Interviewer: The target is a phage protein: MALLNIDNVTEPFDLECALSYMRKNGEFIRCKTAEQDFYMYLEEIKRPAIKNGKRQLVTTETVWAFNQWGSTTLTLNISELFQDCFYLMRFDENGQPDWSDPRETTESEVADERISNA

The starting design is a 94-residue minibinder: STVTVELDLPGFEKLTATVTITEDEEDGVTIIEIEVEITATFKDKNGKEVTKSVTFRFELVDDEDDDDETLTLTIDPENDRLTIDVRARRRRHN

Folding the sequences together gives this model.
């Protein structure tokens, strides 16, 4: 698993890319639309199970979702599943979610155009 | 078990959801694996018809003693929503 340089991934992408980032790079993925703003991540869990007739450790995957108030139900708009509305989720220096505009890449005191094309 | 349903949602030429639920049980522990595959045919930005699929995979570990965990999968095309609700997800993370 390679660590992704998130400074170079600033444009939104579709869900297929989002799943790939979560699975391949371990990234947290933010979904931001006019109606929703949450992030999700994929957790791998190793559990004993019977597989092919014998007991072995299996790796299982679970996706968790969070909004500004905590854990939440994973809800997606079906019409938006194949649209570019996903971003890499950012966290501040204390590890807290950064809910600011995901397209903003520089911190300017005087706001640039606050135009969002997500 | 596997269920496939066709959905009717504006903007899509064809839209199907396939849900596969697999249970593995050992020593009173049940692992429930849910795989949801959405396959859609629609016109892209250039007006060309394309077919795409995405797959979600979710997992619940259920202890058999009591208080069974429930999984609700809602595919609601009339409201443009896909919801996966696992009730045990309200526990604090450690």
């Amino acid at each position: 698993m390679a660590l992704l340089n998130i400074d170079n991934v600033t444009e939104p992408f579709d869900l297929e890319c989002a799943l790939s980032y979560m699975r391949k790079n371990g990234e947290f993925i933010r979904c931001k639309t006019a109606e929703q703003d949450f992030y999700m991540y994929l957790e791998e869990i190793k559990r004993p199970a019977i597989k092919n007739g014998k007991r072995q450790l299996v790796t299982t995957e679970t996706v968790w979702a969070f909004n500004q108030w905590g854990s939440t139900t994973l809800t997606l708009n079906i019409s938006e599943l194949f649209q570019d509305c996903f971003y890499l989720m950012r966290f501040d220096e204390n590890g807290q979610p950064d809910w600011s505009d995901p397209r903003e890449t520089t911190e300017s005191e005087v706001a640039d155009e606050r135009i969002s094309n997500a | 078990s596997t269920v496939t349903v066709e959905l009717d949602l504006p903007g899509f030429e064809k839209l199907t959801a396939t849900v596969t639920i697999t249970e593995d049980e050992e020593d009173g522990v049940t692992i429930i694996e849910i795989e949801v595959e959405i396959t859609a045919t629609f016109k892209d930005k250039n007006g060309k018809e394309v077919t795409k699929s995405v797959t979600f995979r979710f997992e619940l570990v259920d202890d058999e003693d009591d208080d069974d965990e429930t999984l609700t999968l809602t595919i609601d095309p009339e409201n443009d929503r896909l919801t996966i609700d696992v009730r045990a997800r309200r526990r604090r993370h450690n």

Where do they meet?

Designer: The binder's sixth strand pairs with the target's backbone from Leu74 to Ile78. Nearby, binder side chains cover the target's Leu15, Leu81 and Phe82, while others reach its Arg47 and Ile50. Every structure and binding effect here is computed, not measured.

Interviewer: What does the first trial, E26F, S53L, V54I and D80S, do?

Designer: It is predicted to impair binding, and no reliable pose emerges. The binder's Asp80 hydrogen-bonds to the target's Asn77, Ile78 and Ser79. Serine may be too short to maintain that network, but the other substitutions could also be responsible.

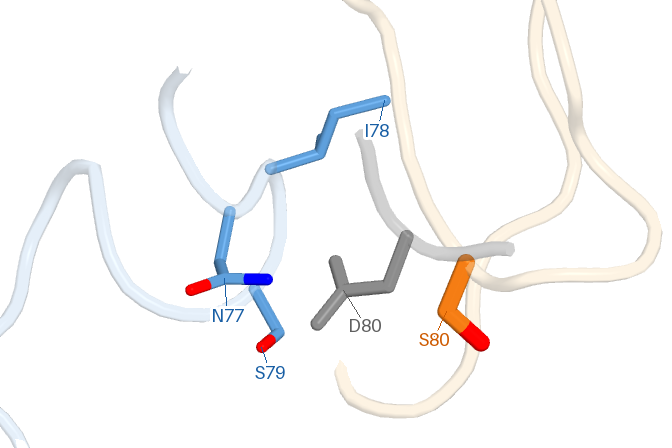
D80S beside the target's Asn77, Ile78 and Ser79, with the old side chain gray, the new one orange and target residues blue. These views use one predicted model apiece and draw its polar contacts as dashes; the text follows the consensus of the predictions, so the two can differ.

Interviewer: And A88I, in a loop?

Designer: Predicted affinity rises, making this the current lead. Alanine has no lasting contact, whereas the larger isoleucine reaches the target's Arg47 and Thr62, probably burying more surface. The pose shifts, bringing the binder's Asp63 against the target's Ala49 and Ile50.

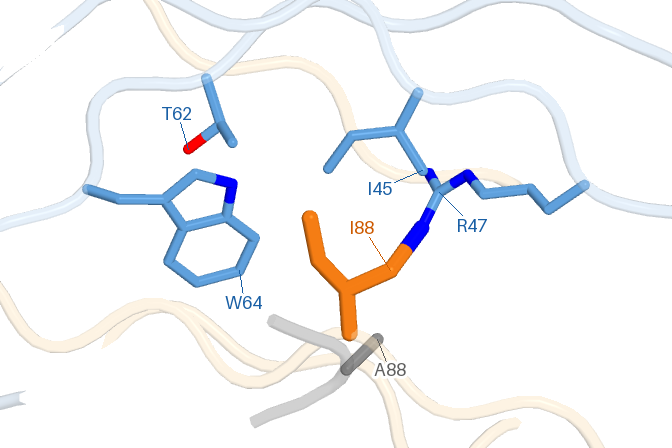
A88I with the target's Ile45, Arg47, Thr62 and Trp64.

Interviewer: Next come L15F, I31L, F56G and E64K.

Designer: They are predicted to destabilize the complex severely, leaving its arrangement uncertain. In the current lead, Phe56 rests against the target's Leu15, Leu74 and Leu76, and Glu64 hydrogen-bonds to the backbone of the target's Asn52 and Gly53. Removing the ring or reversing the charge could each be costly.

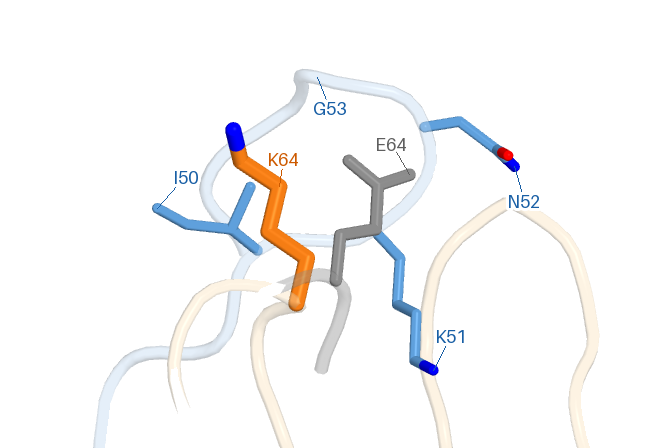
E64K with target residues Ile50 to Gly53.

Interviewer: What about L82Q alone?

Designer: Predicted affinity falls sharply, with no dependable pose. The binder's Leu82 pairs its backbone with the target's Leu76 and leans on the target's Ile78. Glutamine could make the same backbone bonds, so the likely problem is a polar side chain in hydrophobic surroundings.

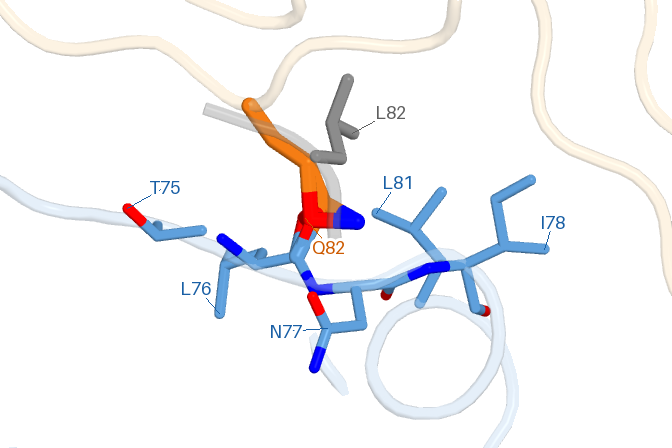
L82Q near the target's Leu76, Ile78 and Leu81.

Interviewer: How do F58L, D62Y, D80M and R81I fare?

Designer: They are predicted to impair binding greatly, and the binder's placement becomes unclear. Methionine cannot reproduce Asp80's side-chain hydrogen bonds, and isoleucine cannot replace Arg81's salt bridge to the target's Glu35. Neither loss is tested separately.

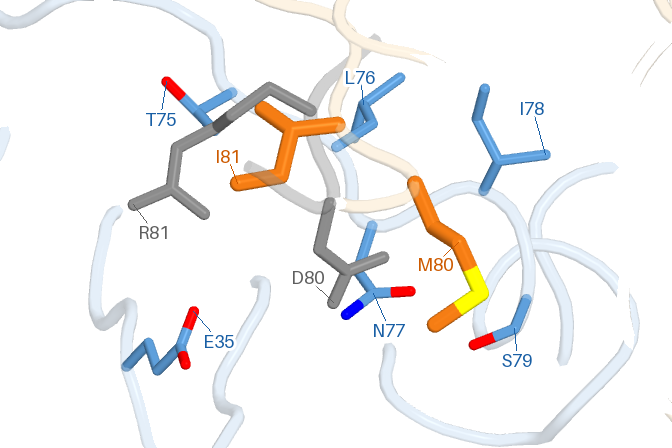
D80M and R81I with the target's Glu35 and Thr75 to Ser79.

Interviewer: And E69R?

Designer: Predicted affinity drops steeply, and no trustworthy pose remains. The binder's loop residue Glu69 forms a salt bridge with the target's Arg47. Arginine presumably turns that attraction into repulsion.

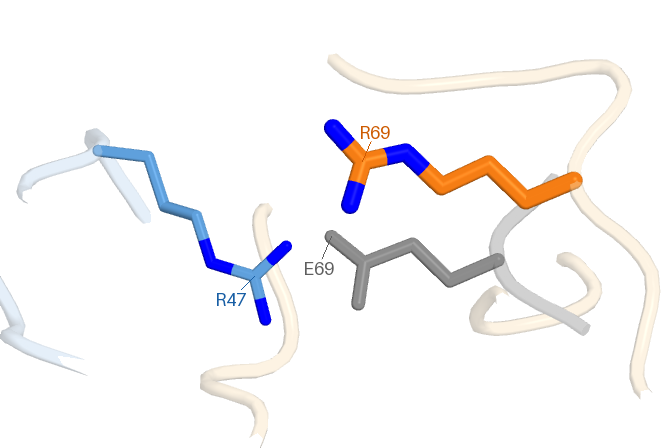
E69R beside the target's Arg47.

Interviewer: What happens with D62N, I84L and R90M?

Designer: The complex is predicted to be much less stable, with no settled pose. The binder's Ile84 pairs with the backbone of the target's Leu74, and leucine, lacking a beta branch, may support that strand less well. Asp62 and Arg90 have no persistent target contacts, so the explanation is tentative.

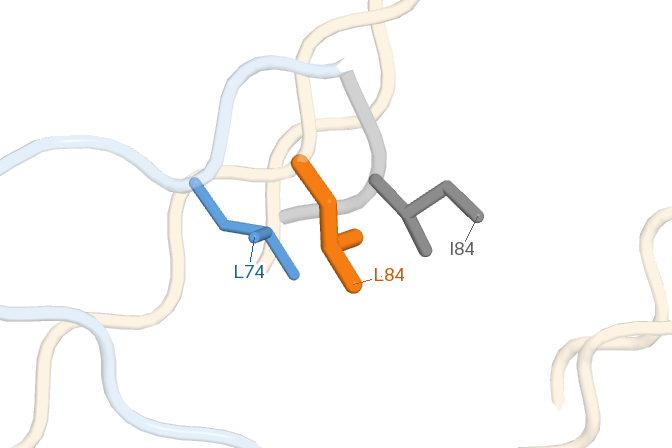
I84L beside the target's Leu74.

Interviewer: Then F58R, R81E and L82F?

Designer: These are predicted to impair binding heavily, again without a reliable pose. Glutamate at binder position 81 would face the target's negative Glu35, phenylalanine may crowd Leu82's space, and arginine puts a charge where Phe58 skims the target. Any could contribute.

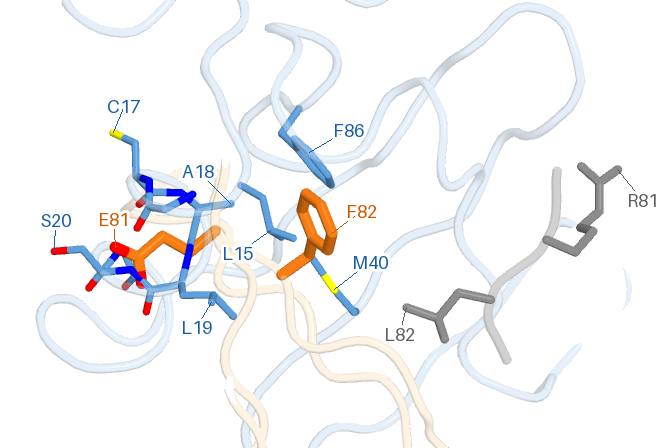
L82F and R81E, overlaid on the earlier pose, with target residues including Leu15, Leu19 and Met40.

Interviewer: What does T30K do in the third strand?

Designer: Predicted affinity falls. The binder's Thr30 grazes the target's Lys51, while the new lysine makes no steady contact, perhaps because like charges repel. The binder's Asp63 also loses touch with the target's Ala49 and Ile50.

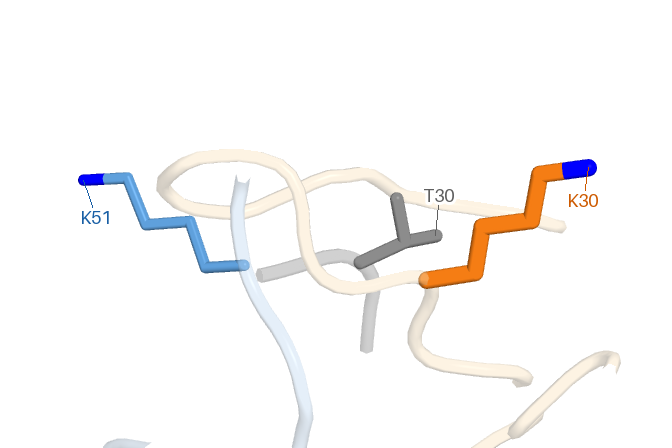
T30K near the target's Lys51.

Interviewer: How about E59T, R81K and T83I?

Designer: Together they are predicted to stabilize the complex, and this becomes the current lead. The binder's Thr59 keeps the backbone pairing with the target's Glu61. Lys81 trades the salt bridge to the target's Glu35 for a hydrogen bond to its Asn77, while Ile83 gives up one to its Thr75. Elsewhere, the binder's Glu26 gains bonds to the target backbone at Asn52 and Gly53. Threonine and isoleucine suit strands, which may help, but no single substitution can be credited.

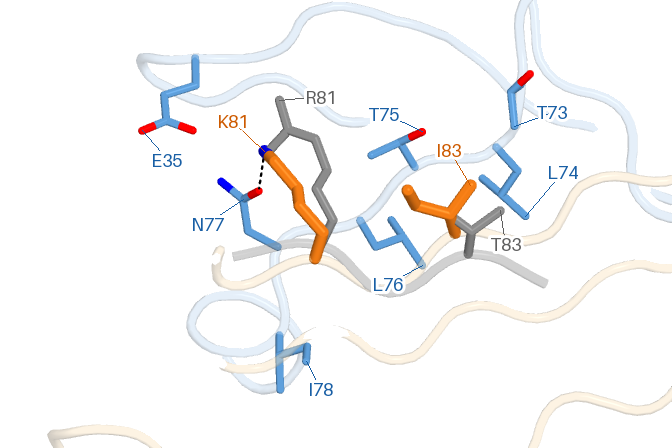
R81K and T83I with the target's Glu35 and Thr73 to Ile78.

Interviewer: And E26M, P77S and K81L?

Designer: They are predicted to impair binding. Met26 spreads over the target's Ala49, Ile50, Lys51 and Val58 but loses glutamate's hydrogen bonds. Leu81 loses the bond to the target's Asn77, and Ser77, like proline, only brushes the target. The added packing apparently fails to compensate.

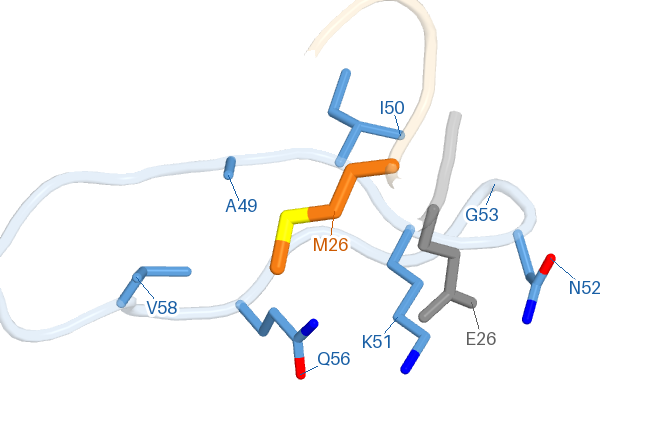
E26M with target residues Ala49 to Gly53 and Val58.

Interviewer: What about R57K alone?

Designer: Predicted affinity is essentially unchanged, so the current lead stays. The binder's Arg57 sits near the target's Arg23, and lysine keeps that like charge while making only glancing contact.

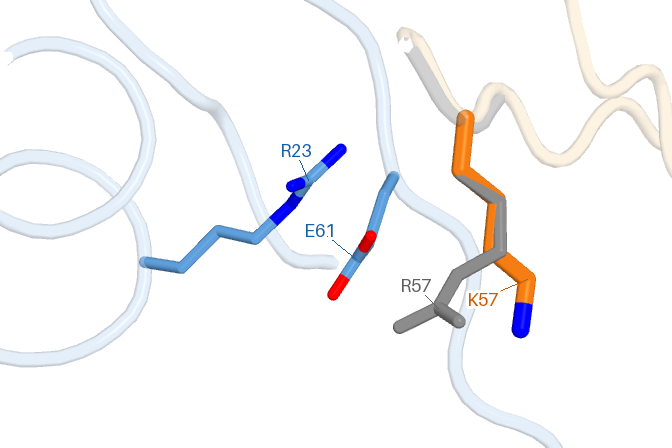
R57K near the target's Arg23 and Glu61.

Interviewer: Next are K52P, V54I, R57M and L60I, all in the fourth strand.

Designer: They are predicted to destabilize the complex greatly, leaving the pose unresolved. The binder's Lys52 and Val54 both lie against the target's Phe82. Proline removes a backbone hydrogen-bond donor and could distort the strand, though it is only one suspect.

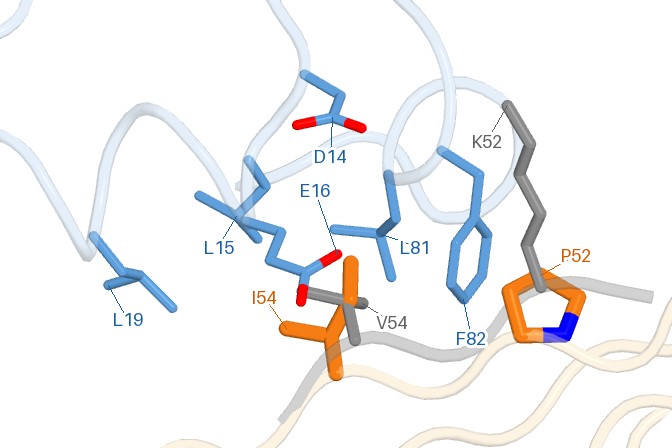
V54I and K52P near the target's Leu15, Leu81 and Phe82.

Interviewer: And V29I, R57K, E69D and V86H?

Designer: Predicted affinity rises, and all are carried into the current lead. Ile29 sits more fully against the target's Ala49, Asp69 preserves the salt bridge to its Arg47, and His86 keeps contact with its Thr62 but leaves Trp64. The binder's Leu82 now meets the target's Leu81, and the binder's Ile88 reaches the target's Ile45 and Thr60. Closer packing may explain the gain; R57K did little alone.

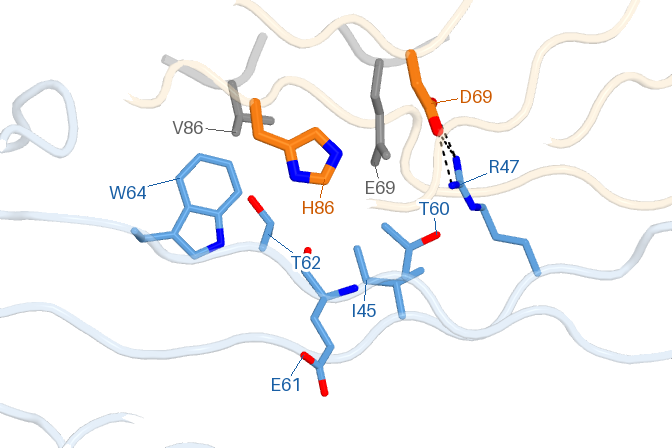
V86H and E69D near the target's Arg47, Thr62 and Trp64.

Interviewer: What follows from S53I, D85S and R89Q?

Designer: A large fall in predicted affinity. Binder positions 53 and 85 have little contact before or after, but Gln89 loses Arg89's backbone hydrogen bond to the target's Arg47. The packing just gained by the binder's Leu82 and Ile88 also disappears, which may matter more.

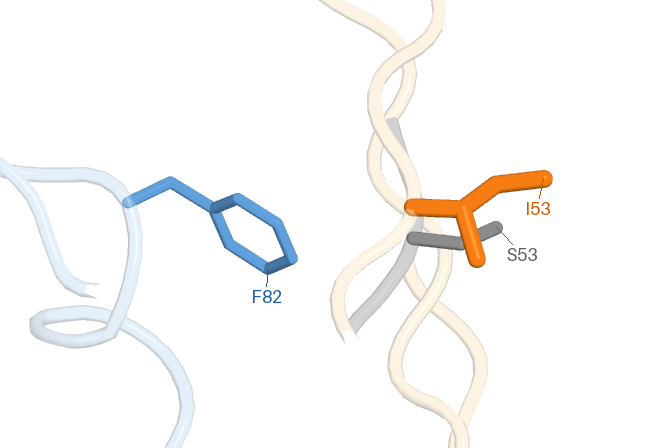
S53I near the target's Phe82.

Interviewer: And D67Y, in a loop?

Designer: Predicted binding holds about level, so it is not kept. Unlike aspartate, tyrosine lies along the target's Arg47, Pro48 and Ala49 and hydrogen-bonds to the Pro48 backbone. However, the binder's Glu26 and Val61 lose contacts, possibly cancelling the benefit.

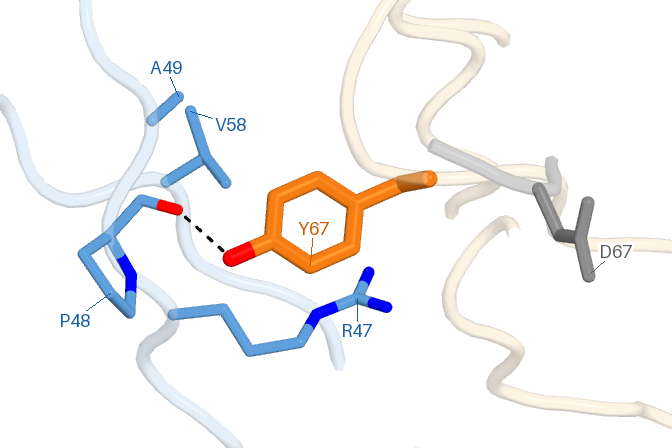
D67Y with the target's Arg47, Pro48, Ala49 and Val58.

Interviewer: What of L15V, E26S, E33L and R89Y?

Designer: Predicted affinity hardly moves, and the current lead stands. Binder positions 15 and 33 are peripheral. Ser26 loses the hydrogen bond to the target's Gly53, and Tyr89 loses the one to its Arg47, so neither bond seems essential. The contacts do not show what offsets these losses.

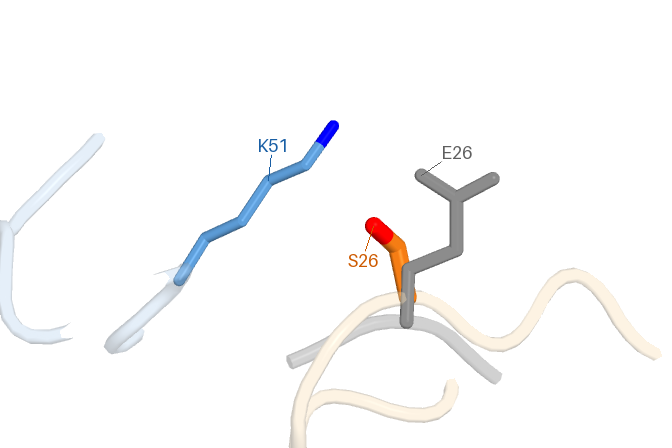
E26S near the target's Lys51.

Interviewer: And I38Q, F56Y, D85E and R92H?

Designer: They are predicted to impair binding severely, with no credible pose. The binder's Ile38 touches the target's Leu81 and Phe82, and the binder's Phe56 touches the target's Leu15 and Leu76. Adding polar groups to this hydrophobic patch seems a likelier cause than the other substitutions, which lie at the margins.

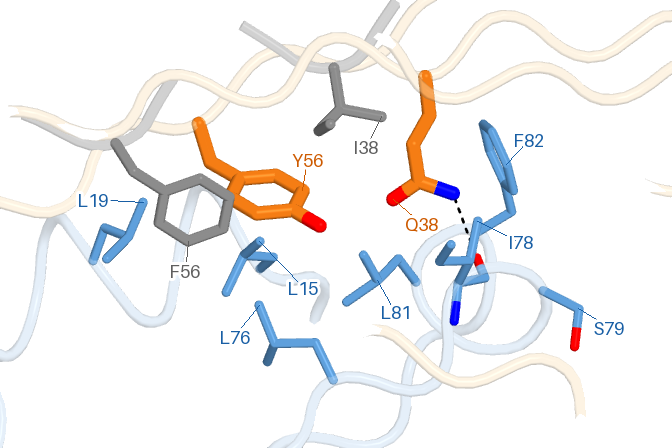
F56Y and I38Q near the target's Leu15, Leu76, Leu81 and Phe82.

Interviewer: Which design is best overall?

Designer: The one carrying V29I, R57K, E59T, E69D, R81K, T83I, V86H and A88I. It has a confidently modelled interface and is predicted to bind far better than the start.

Its sequence is: STVTVELDLPGFEKLTATVTITEDEEDGITIIEIEVEITATFKDKNGKEVTKSVTFKFTLVDDEDDDDDTLTLTIDPENDKLIIDHRIRRRRHN

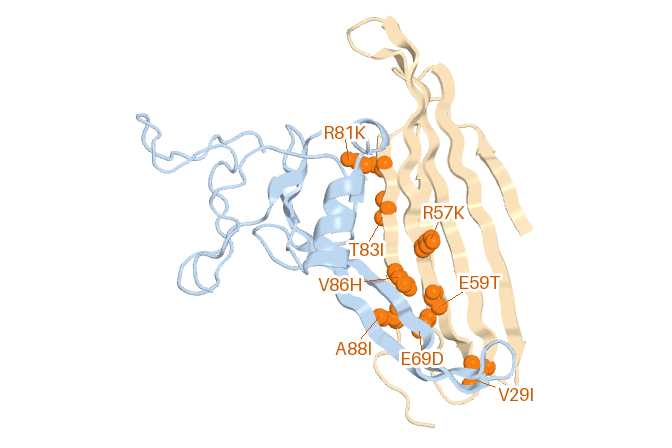
The final complex, with the target pale blue, the binder pale orange and side chains that differ from the start as orange spheres.

Interviewer: So what does this target want from a binder?

Designer: The predictions favor a strand paired with the target's Leu74 to Ile78, with Asp80, Leu82 and Ile84 on the binder. They favor nonpolar side chains at binder positions 38, 40, 42, 54 and 56, covering the patch around the target's Leu15, Leu76, Leu81 and Phe82. An acid at binder position 69 suits the target's Arg47, isoleucine at 88 extends packing around the target's Thr62, and lysine at 81 can bond to the target's Asn77.

Single substitutions argue against glutamine at binder position 82 and positive charge at 69 or 30. Less directly, the combined trials argue against stripping or polarizing the hydrophobic side chains, replacing Asp80, or putting proline in the fourth strand. Extra contacts at the edge do not by themselves raise predicted affinity.